# Design review: a nanobody against CheR

The target was the chemotaxis protein methyltransferase CheR, possibly a single domain of it.

Target sequence: MSETTPLRVLLVDDNDLAAELLAEFVGIVGHQVHVAGTATEGLALATEHAPQVAIVDIILPDMDGYQLAKRLRAQFGANLLILALSGLPRNADHADDAVFDGWLEKPVDLAALESRLQQAAAERAS

Starting nanobody, numbered sequentially along the chain: QVQLVESGGGLVQAGGSLRLSCAASGFLVSDVASGWYRQAPGKEREFVAAISRLLGKTYYADSVKGRFTISRDNAKNTVYLQMNSLKPEDTAVYYCAVLRASGGGRTVYELYWGQGTQVTVSS

Folding the sequences together gives this model.
Amino acid sequence: MSETTPLRVLLVDDNDLAAELLAEFVGIVGHQVHVAGTATEGLALATEHAPQVAIVDIILPDMDGYQLAKRLRAQFGANLLILALSGLPRNADHADDAVFDGWLEKPVDLAALESRLQQAAAERAS
Amino acid sequence: QVQLVESGGGLVQAGGSLRLSCAASGFLVSDVASGWYRQAPGKEREFVAAISRLLGKTYYADSVKGRFTISRDNAKNTVYLQMNSLKPEDTAVYYCAVLRASGGGRTVYELYWGQGTQVTVSS
């Protein structure tokens, strides 16, 4: 039984169709979603809307997702849940891997994503 | 203007069935993802079922899988929730909602809610 407090979710992904489908899913399960196609737009939206969750594609047109995640972590600290979105498995040996709280390998397991968001919402309600 | 009107709620005995309807006006249901949500007394609103815009893919909460079916009739501009094998735990106000996209280039996604319809399942 899921009781869900709406989260403010930032999605940064330059693939318009994939971003639309993922934003649709996250929105339909009850969260507010802001979508950016570049890391620069993502940072601007994060400053404006103070997200509680960021889903960040590793490959972006203007900087890599590790660099974006580092900037988001610096601005929001532990209060922001940062999830990587990637066509590749997580590389735990990457110097900046620890910036991510989770890894969504494409194609995204929507049930797992829903569960992770539900957990994040429950943690904030307590 | 944009409007969602739920109907079909009521009192039903456990094991029974109801079909909820959500009639939309001011937009086409084929252009949006739609869903059903419910709020039991003293609880927060929870997801029940959804149908996606692009592919018509359906999603269900675990508690209703196999018993509830969401569908969409584009000709009638209506979304349905068929509820079978109802249990007292299904007692709630049921809300229809659609996923609105706004901002330049469809950059903000948020649910727009109907008024709700009461479903009461007696044991």

All structures and effects on binding described here came from computation, not from experiment.

## Trial 1: leucine in place of Arg53

Arg53, in the binder's CDR2, formed a salt bridge with the target's Glu20 and a backbone hydrogen bond to its Glu24, both on a helix. With leucine there, the binder was predicted to bind more tightly, and this variant became the incumbent.

The salt bridge disappeared, but the backbone bond survived. The binder's Ser52 and Leu54 gained hydrogen bonds to Glu24, the latter through its backbone, and Leu54 also packed against Glu20. The loop apparently settled better against the helix, outweighing the lost charge pair.

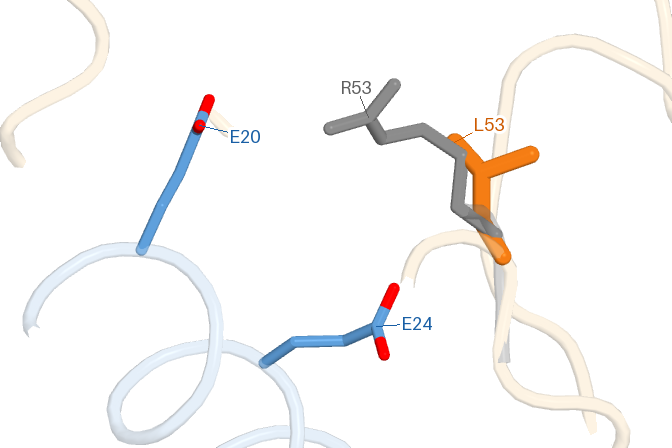
Leucine in place of Arg53 near the target's Glu20 and Glu24, with the old side chain gray, the new one orange and target residues blue. Throughout, dashed lines are the polar contacts of just the one model drawn; the discussion ignores those that don't recur across predictions.

## Trial 2: histidine in place of Tyr109

Tyr109, in CDR3, lay against the target's Ala23, Val33 and Val35 and shared a backbone hydrogen bond with Val33. What histidine did was reduce predicted binding, so the incumbent stayed.

His109 kept the backbone bond and the Ala23 contact and added a hydrogen bond to the target's Glu20, while the binder's Phe47 met the target's Ile28. Packing on both valines was lost, however. A smaller, more polar ring probably covered this hydrophobic patch less well.

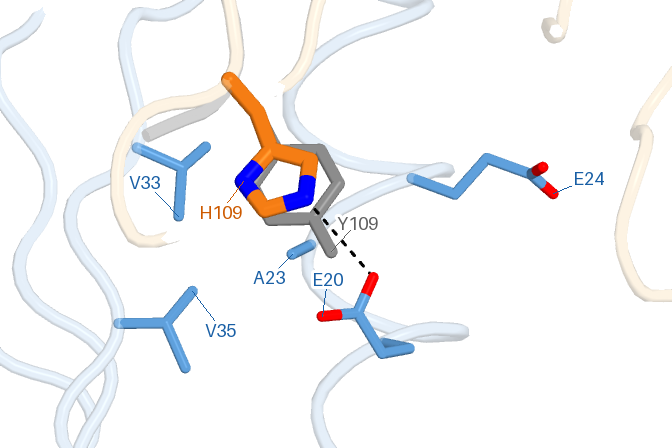
Histidine in place of Tyr109, with the target's Glu20, Ala23, Glu24, Val33 and Val35.

## Trial 3: methionine in place of Tyr109

This substitution replaced the same ring, which spanned the target's Ala23 and both valines, with a flexible nonpolar chain. When it was introduced into the incumbent, predicted binding was greatly weakened, and it was dropped.

No reliable binding arrangement emerged, so there were no new contacts to inspect. Together with histidine, this suggested that the site needed tyrosine's broad, flat surface, and that hydrophobicity alone was insufficient.

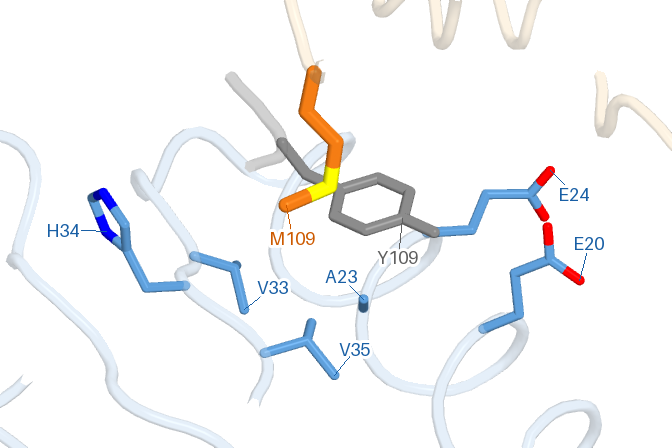
Methionine in place of Tyr109, laid onto the earlier design's pose, with the target's Glu20, Ala23, Glu24, Val33, His34 and Val35.

## Trial 4: threonine in place of Ser52

The incumbent's Ser52, in CDR2, hydrogen-bonded to the target's Glu24. In silico, the threonine variant's affinity was about on par with that of the incumbent, which was retained.

Thr52 rested against Glu24 without the hydrogen bond. Either the packing made up for the bond, or the bond had contributed little.

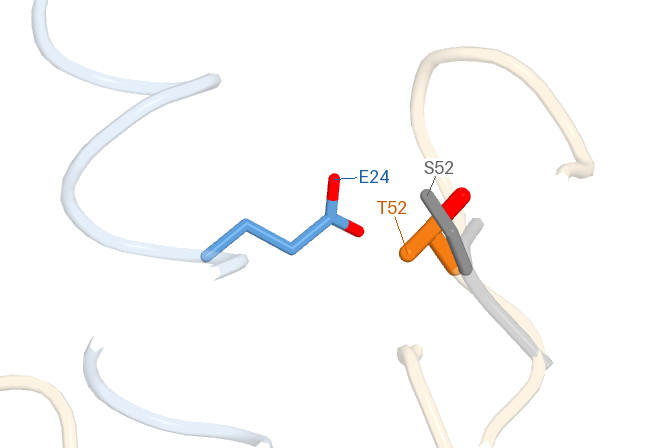
Threonine in place of Ser52, with the target's Glu24.

## Trial 5: leucine in place of Ala33

The binder's Ala33, in CDR1, sat against the target's Glu24. The computed effect of leucine on binding was strongly unfavorable, and the incumbent stood.

The complex could not be modelled with confidence. Alanine's methyl group already reached the helix, so a longer side chain probably had no room.

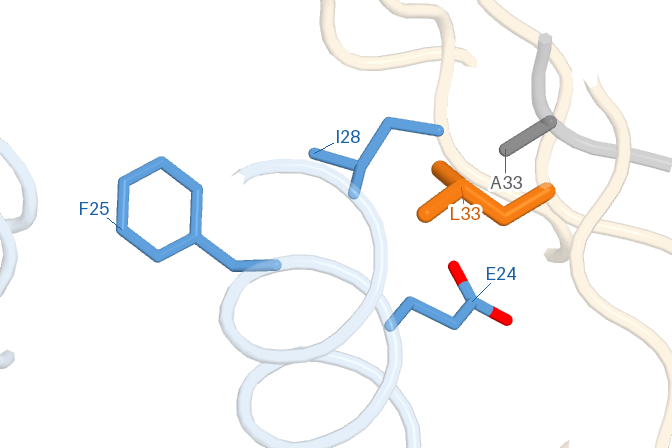
Leucine in place of Ala33, with the target's Glu24, Phe25 and Ile28.

## Trial 6: alanine in place of Ser52

This substitution removed the hydroxyl with which the binder's Ser52 bonded to the target's Glu24. With alanine, the binder appeared in the prediction to hold the target more tightly, and the variant became the incumbent, carrying Leu53 forward as well.

Ala52 only grazed the target's Glu24 and Ile28. The gains came further along CDR2, where Leu55 made a backbone hydrogen bond to Glu24 and packed on the target's Phe25, although Leu54 lost contact with the target's Leu21. Threonine had also given up the hydrogen bond without improving, so alanine's small size may have been what let the loop reseat.

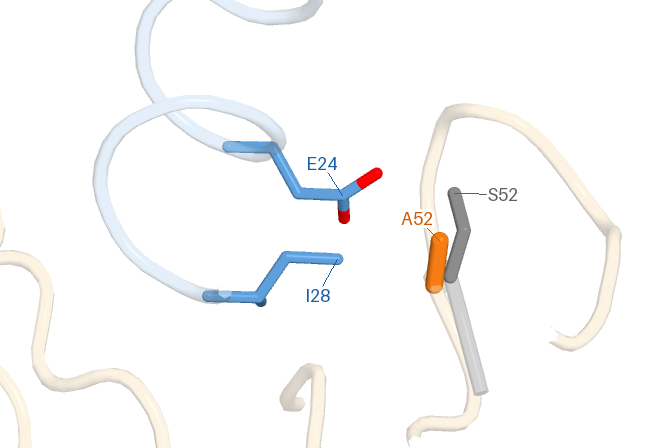
Alanine in place of Ser52, with the target's Glu24 and Ile28.

## Trial 7: isoleucine in place of Thr107

Thr107, in CDR3, was joined backbone to backbone with Val35, on a strand of the target. What isoleucine did was sharply reduce predicted binding, and it was not kept.

No dependable pose was found. Isoleucine has the same backbone groups, so the known contact did not explain the loss. Its extra bulk or lack of a hydroxyl may have disturbed the loop's shape.

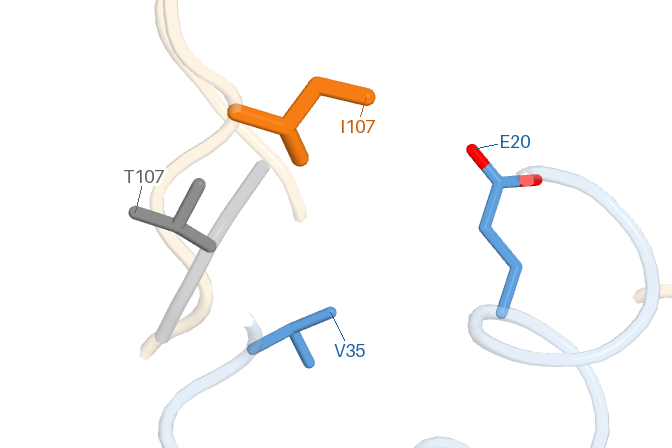
Isoleucine in place of Thr107, laid onto the earlier design's pose, with the target's Glu20 and Val35.

## Trial 8: valine in place of Tyr59

Tyr59, in CDR2, packed against the target's Phe25. When valine was introduced, modelled binding was severely weakened, leaving the incumbent unchanged.

The variant had no convincing placement on the target. Valine is hydrophobic but short, and probably could not replace the contact between aromatic side chains.

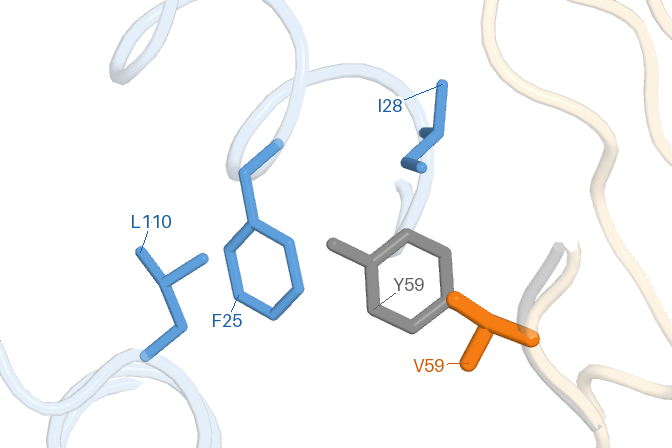
Valine in place of Tyr59, laid onto the earlier design's pose, with the target's Phe25, Ile28 and Leu110.

## Trial 9: isoleucine in place of Leu53

The incumbent's Leu53 hydrogen-bonded to the target's Glu24 through its backbone. In silico, the isoleucine variant's affinity fell far below the incumbent's, and it was set aside.

The binder shifted on the target, and Ile53 lost the bond, only brushing Glu24. Arginine and leucine, which both supported that bond, are unbranched at the beta carbon. Isoleucine's branch there may have hindered the required loop conformation.

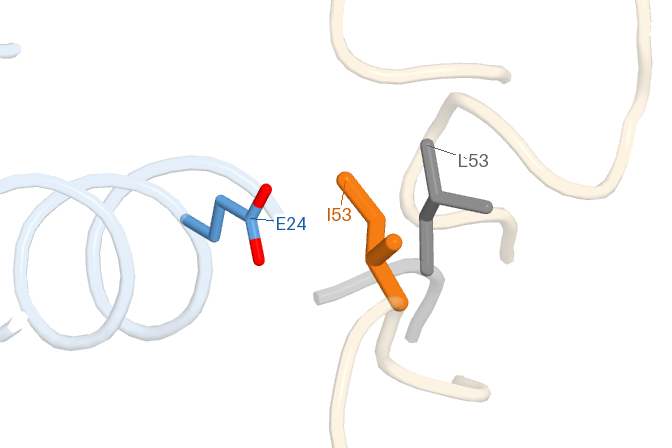
Isoleucine in place of Leu53, with the target's Glu24.

## Trial 10: arginine in place of Tyr109

In this incumbent, Tyr109 covered the target's Ala23 and Val35 and kept its backbone bond to Val33. Arginine's predicted effect on binding was highly unfavorable, so tyrosine remained.

The binder moved, and Arg109 merely packed against Val33. The binder's Thr107 lost its bond to Val35, and its Leu55 lost both the bond to Glu24 and the contact with Phe25. A flexible, charged chain seemed a poor fit for the patch, and the losses in CDR2 suggested that Tyr109 helped orient the whole nanobody.

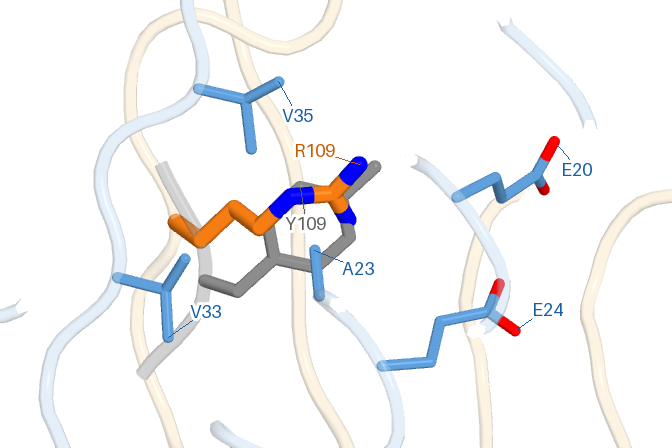
Arginine in place of Tyr109, with the target's Glu20, Ala23, Glu24, Val33 and Val35.

## Trial 11: tyrosine in place of Ala33

The binder's Ala33 now touched both Glu24 and Ile28 of the target. With tyrosine, the binder was predicted to bind far less tightly, and the incumbent was kept.

Modelling gave no trustworthy complex. As with leucine, the likely cause was too much bulk where the binder approached the helix closely.

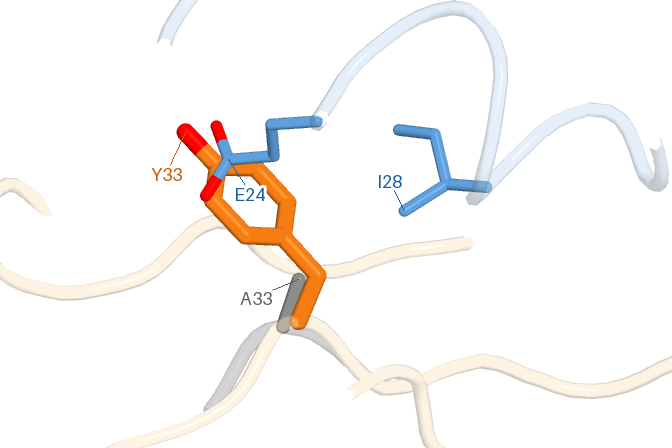
Tyrosine in place of Ala33, laid onto the earlier design's pose, with the target's Glu24 and Ile28.

## Trial 12: isoleucine in place of Leu99

Leu99, in CDR3, nestled against the target's Glu24 and Gly27. What isoleucine did was cut predicted binding steeply, and it was discarded.

The variant's position on the target was left uncertain. Glycine has no side chain and leaves a shallow hollow on a helix. Leucine's forked tip may have fitted it in a way that its equally hydrophobic isomer could not.

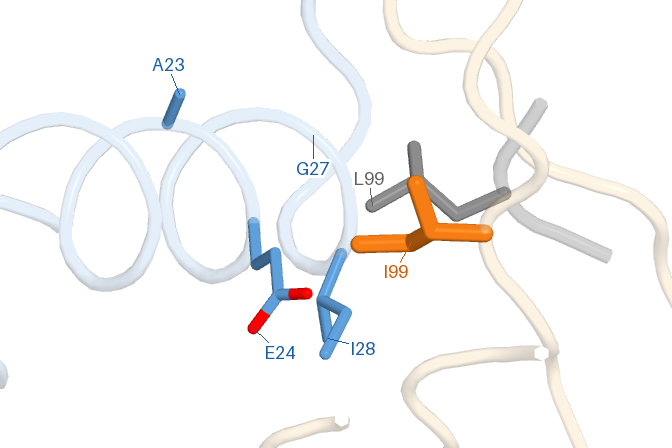
Isoleucine in place of Leu99, with the target's Ala23, Glu24, Gly27 and Ile28.

## Trial 13: glutamate in place of Leu53

This substitution put an acidic side chain on the binder residue whose backbone bonded to the target's Glu24. When it was introduced, computed binding was much weakened, and Leu53 stayed.

No credible pose resulted. Glutamate lacks isoleucine's beta branch, so a different cause was likely: repulsion from the target's Glu20 and Glu24.

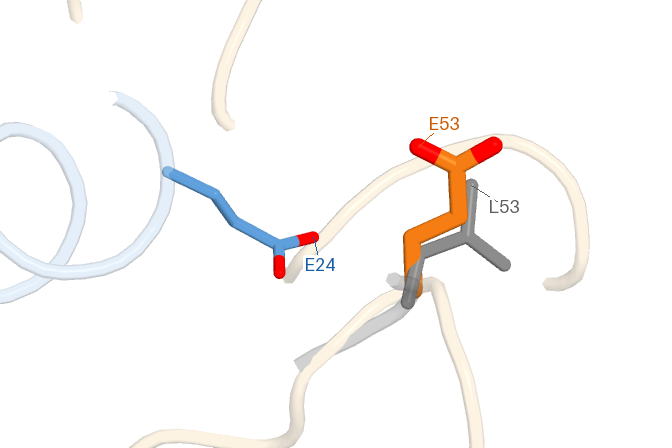
Glutamate in place of Leu53, with the target's Glu24.

## Trial 14: tyrosine in place of Leu99

Here a large ring replaced the binder leucine lying on the target's Glu24 and Gly27. In silico, this variant's affinity declined drastically relative to the incumbent, which remained in place.

The prediction did not settle on a reliable complex. Tyrosine was probably too large for the hollow, which, given the isoleucine result, seemed selective for both size and shape.

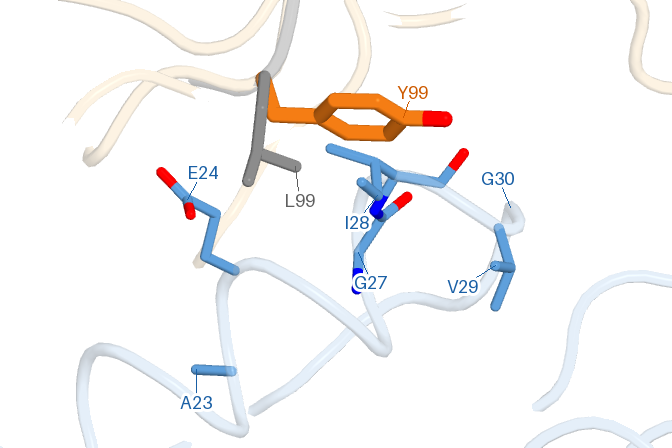
Tyrosine in place of Leu99, laid onto the earlier design's pose, with the target's Ala23, Glu24, Gly27, Ile28, Val29 and Gly30.

## Trial 15: alanine in place of Tyr59

This substitution removed the binder ring that rested on the target's Phe25. Its computed effect on binding was very unfavorable, and it was not adopted.

The binder could not be placed confidently. Like valine, alanine presumably fell short of Phe25, although neither trial showed whether another large side chain would serve.

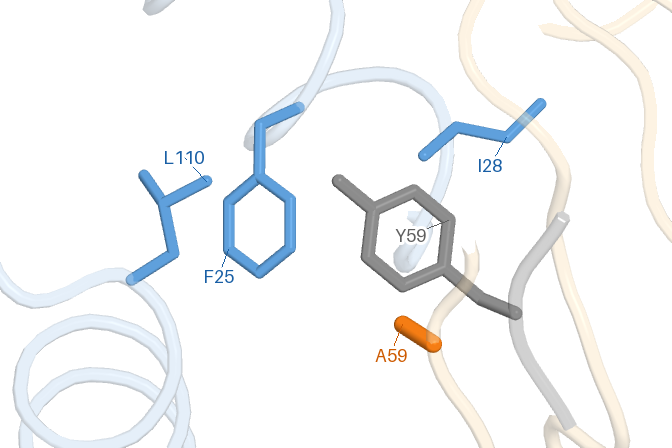
Alanine in place of Tyr59, laid onto the earlier design's pose, with the target's Phe25, Ile28 and Leu110.

## The final design

The best design was the incumbent from trial 6, with alanine in place of Ser52 and leucine in place of Arg53. It was predicted to bind better than the starting nanobody, with moderate confidence in the modelled interface.

Final sequence: QVQLVESGGGLVQAGGSLRLSCAASGFLVSDVASGWYRQAPGKEREFVAAIALLLGKTYYADSVKGRFTISRDNAKNTVYLQMNSLKPEDTAVYYCAVLRASGGGRTVYELYWGQGTQVTVSS

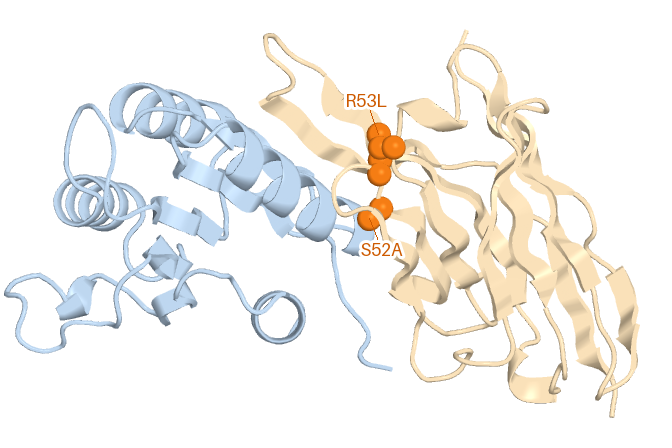
The whole final complex, with the target pale blue, the binder pale orange and the side chains that differ from the start as orange spheres.

## What this target wants from a binder

The predictions favored a binder that gripped both the helix from Glu20 to Ile28 and the strand from Gln32 to Val35. On the helix, the target's Glu24 was central, taking backbone hydrogen bonds from the binder's Leu53, Leu54 and Leu55. Leu55 also covered the target's Leu21, Phe25 and Leu110. That arrangement fared best with a small alanine at binder position 52 and leucine at 53, even at the cost of a salt bridge. Also favored were the binder's compact Ala33 against Glu24 and Ile28, its Leu99 over Gly27 and its aromatic Tyr59 on Phe25.

On the strand, the predictions favored keeping the binder's Thr107 and Tyr109, whose backbones paired with the target's Val35 and Val33, with the tyrosine ring over Ala23 and Val35. The binder's Val108 and Glu110 met the target's His34 and Gln32, and framework Tyr37 bonded to the backbone of the target's Ile28, but these positions went untested.

The binder changes to avoid, by these predictions, were added bulk at 33, short side chains at 59, negative charge at 53, isoleucine at 53, 99 or 107, tyrosine at 99, and a smaller ring or flexible chain at 109.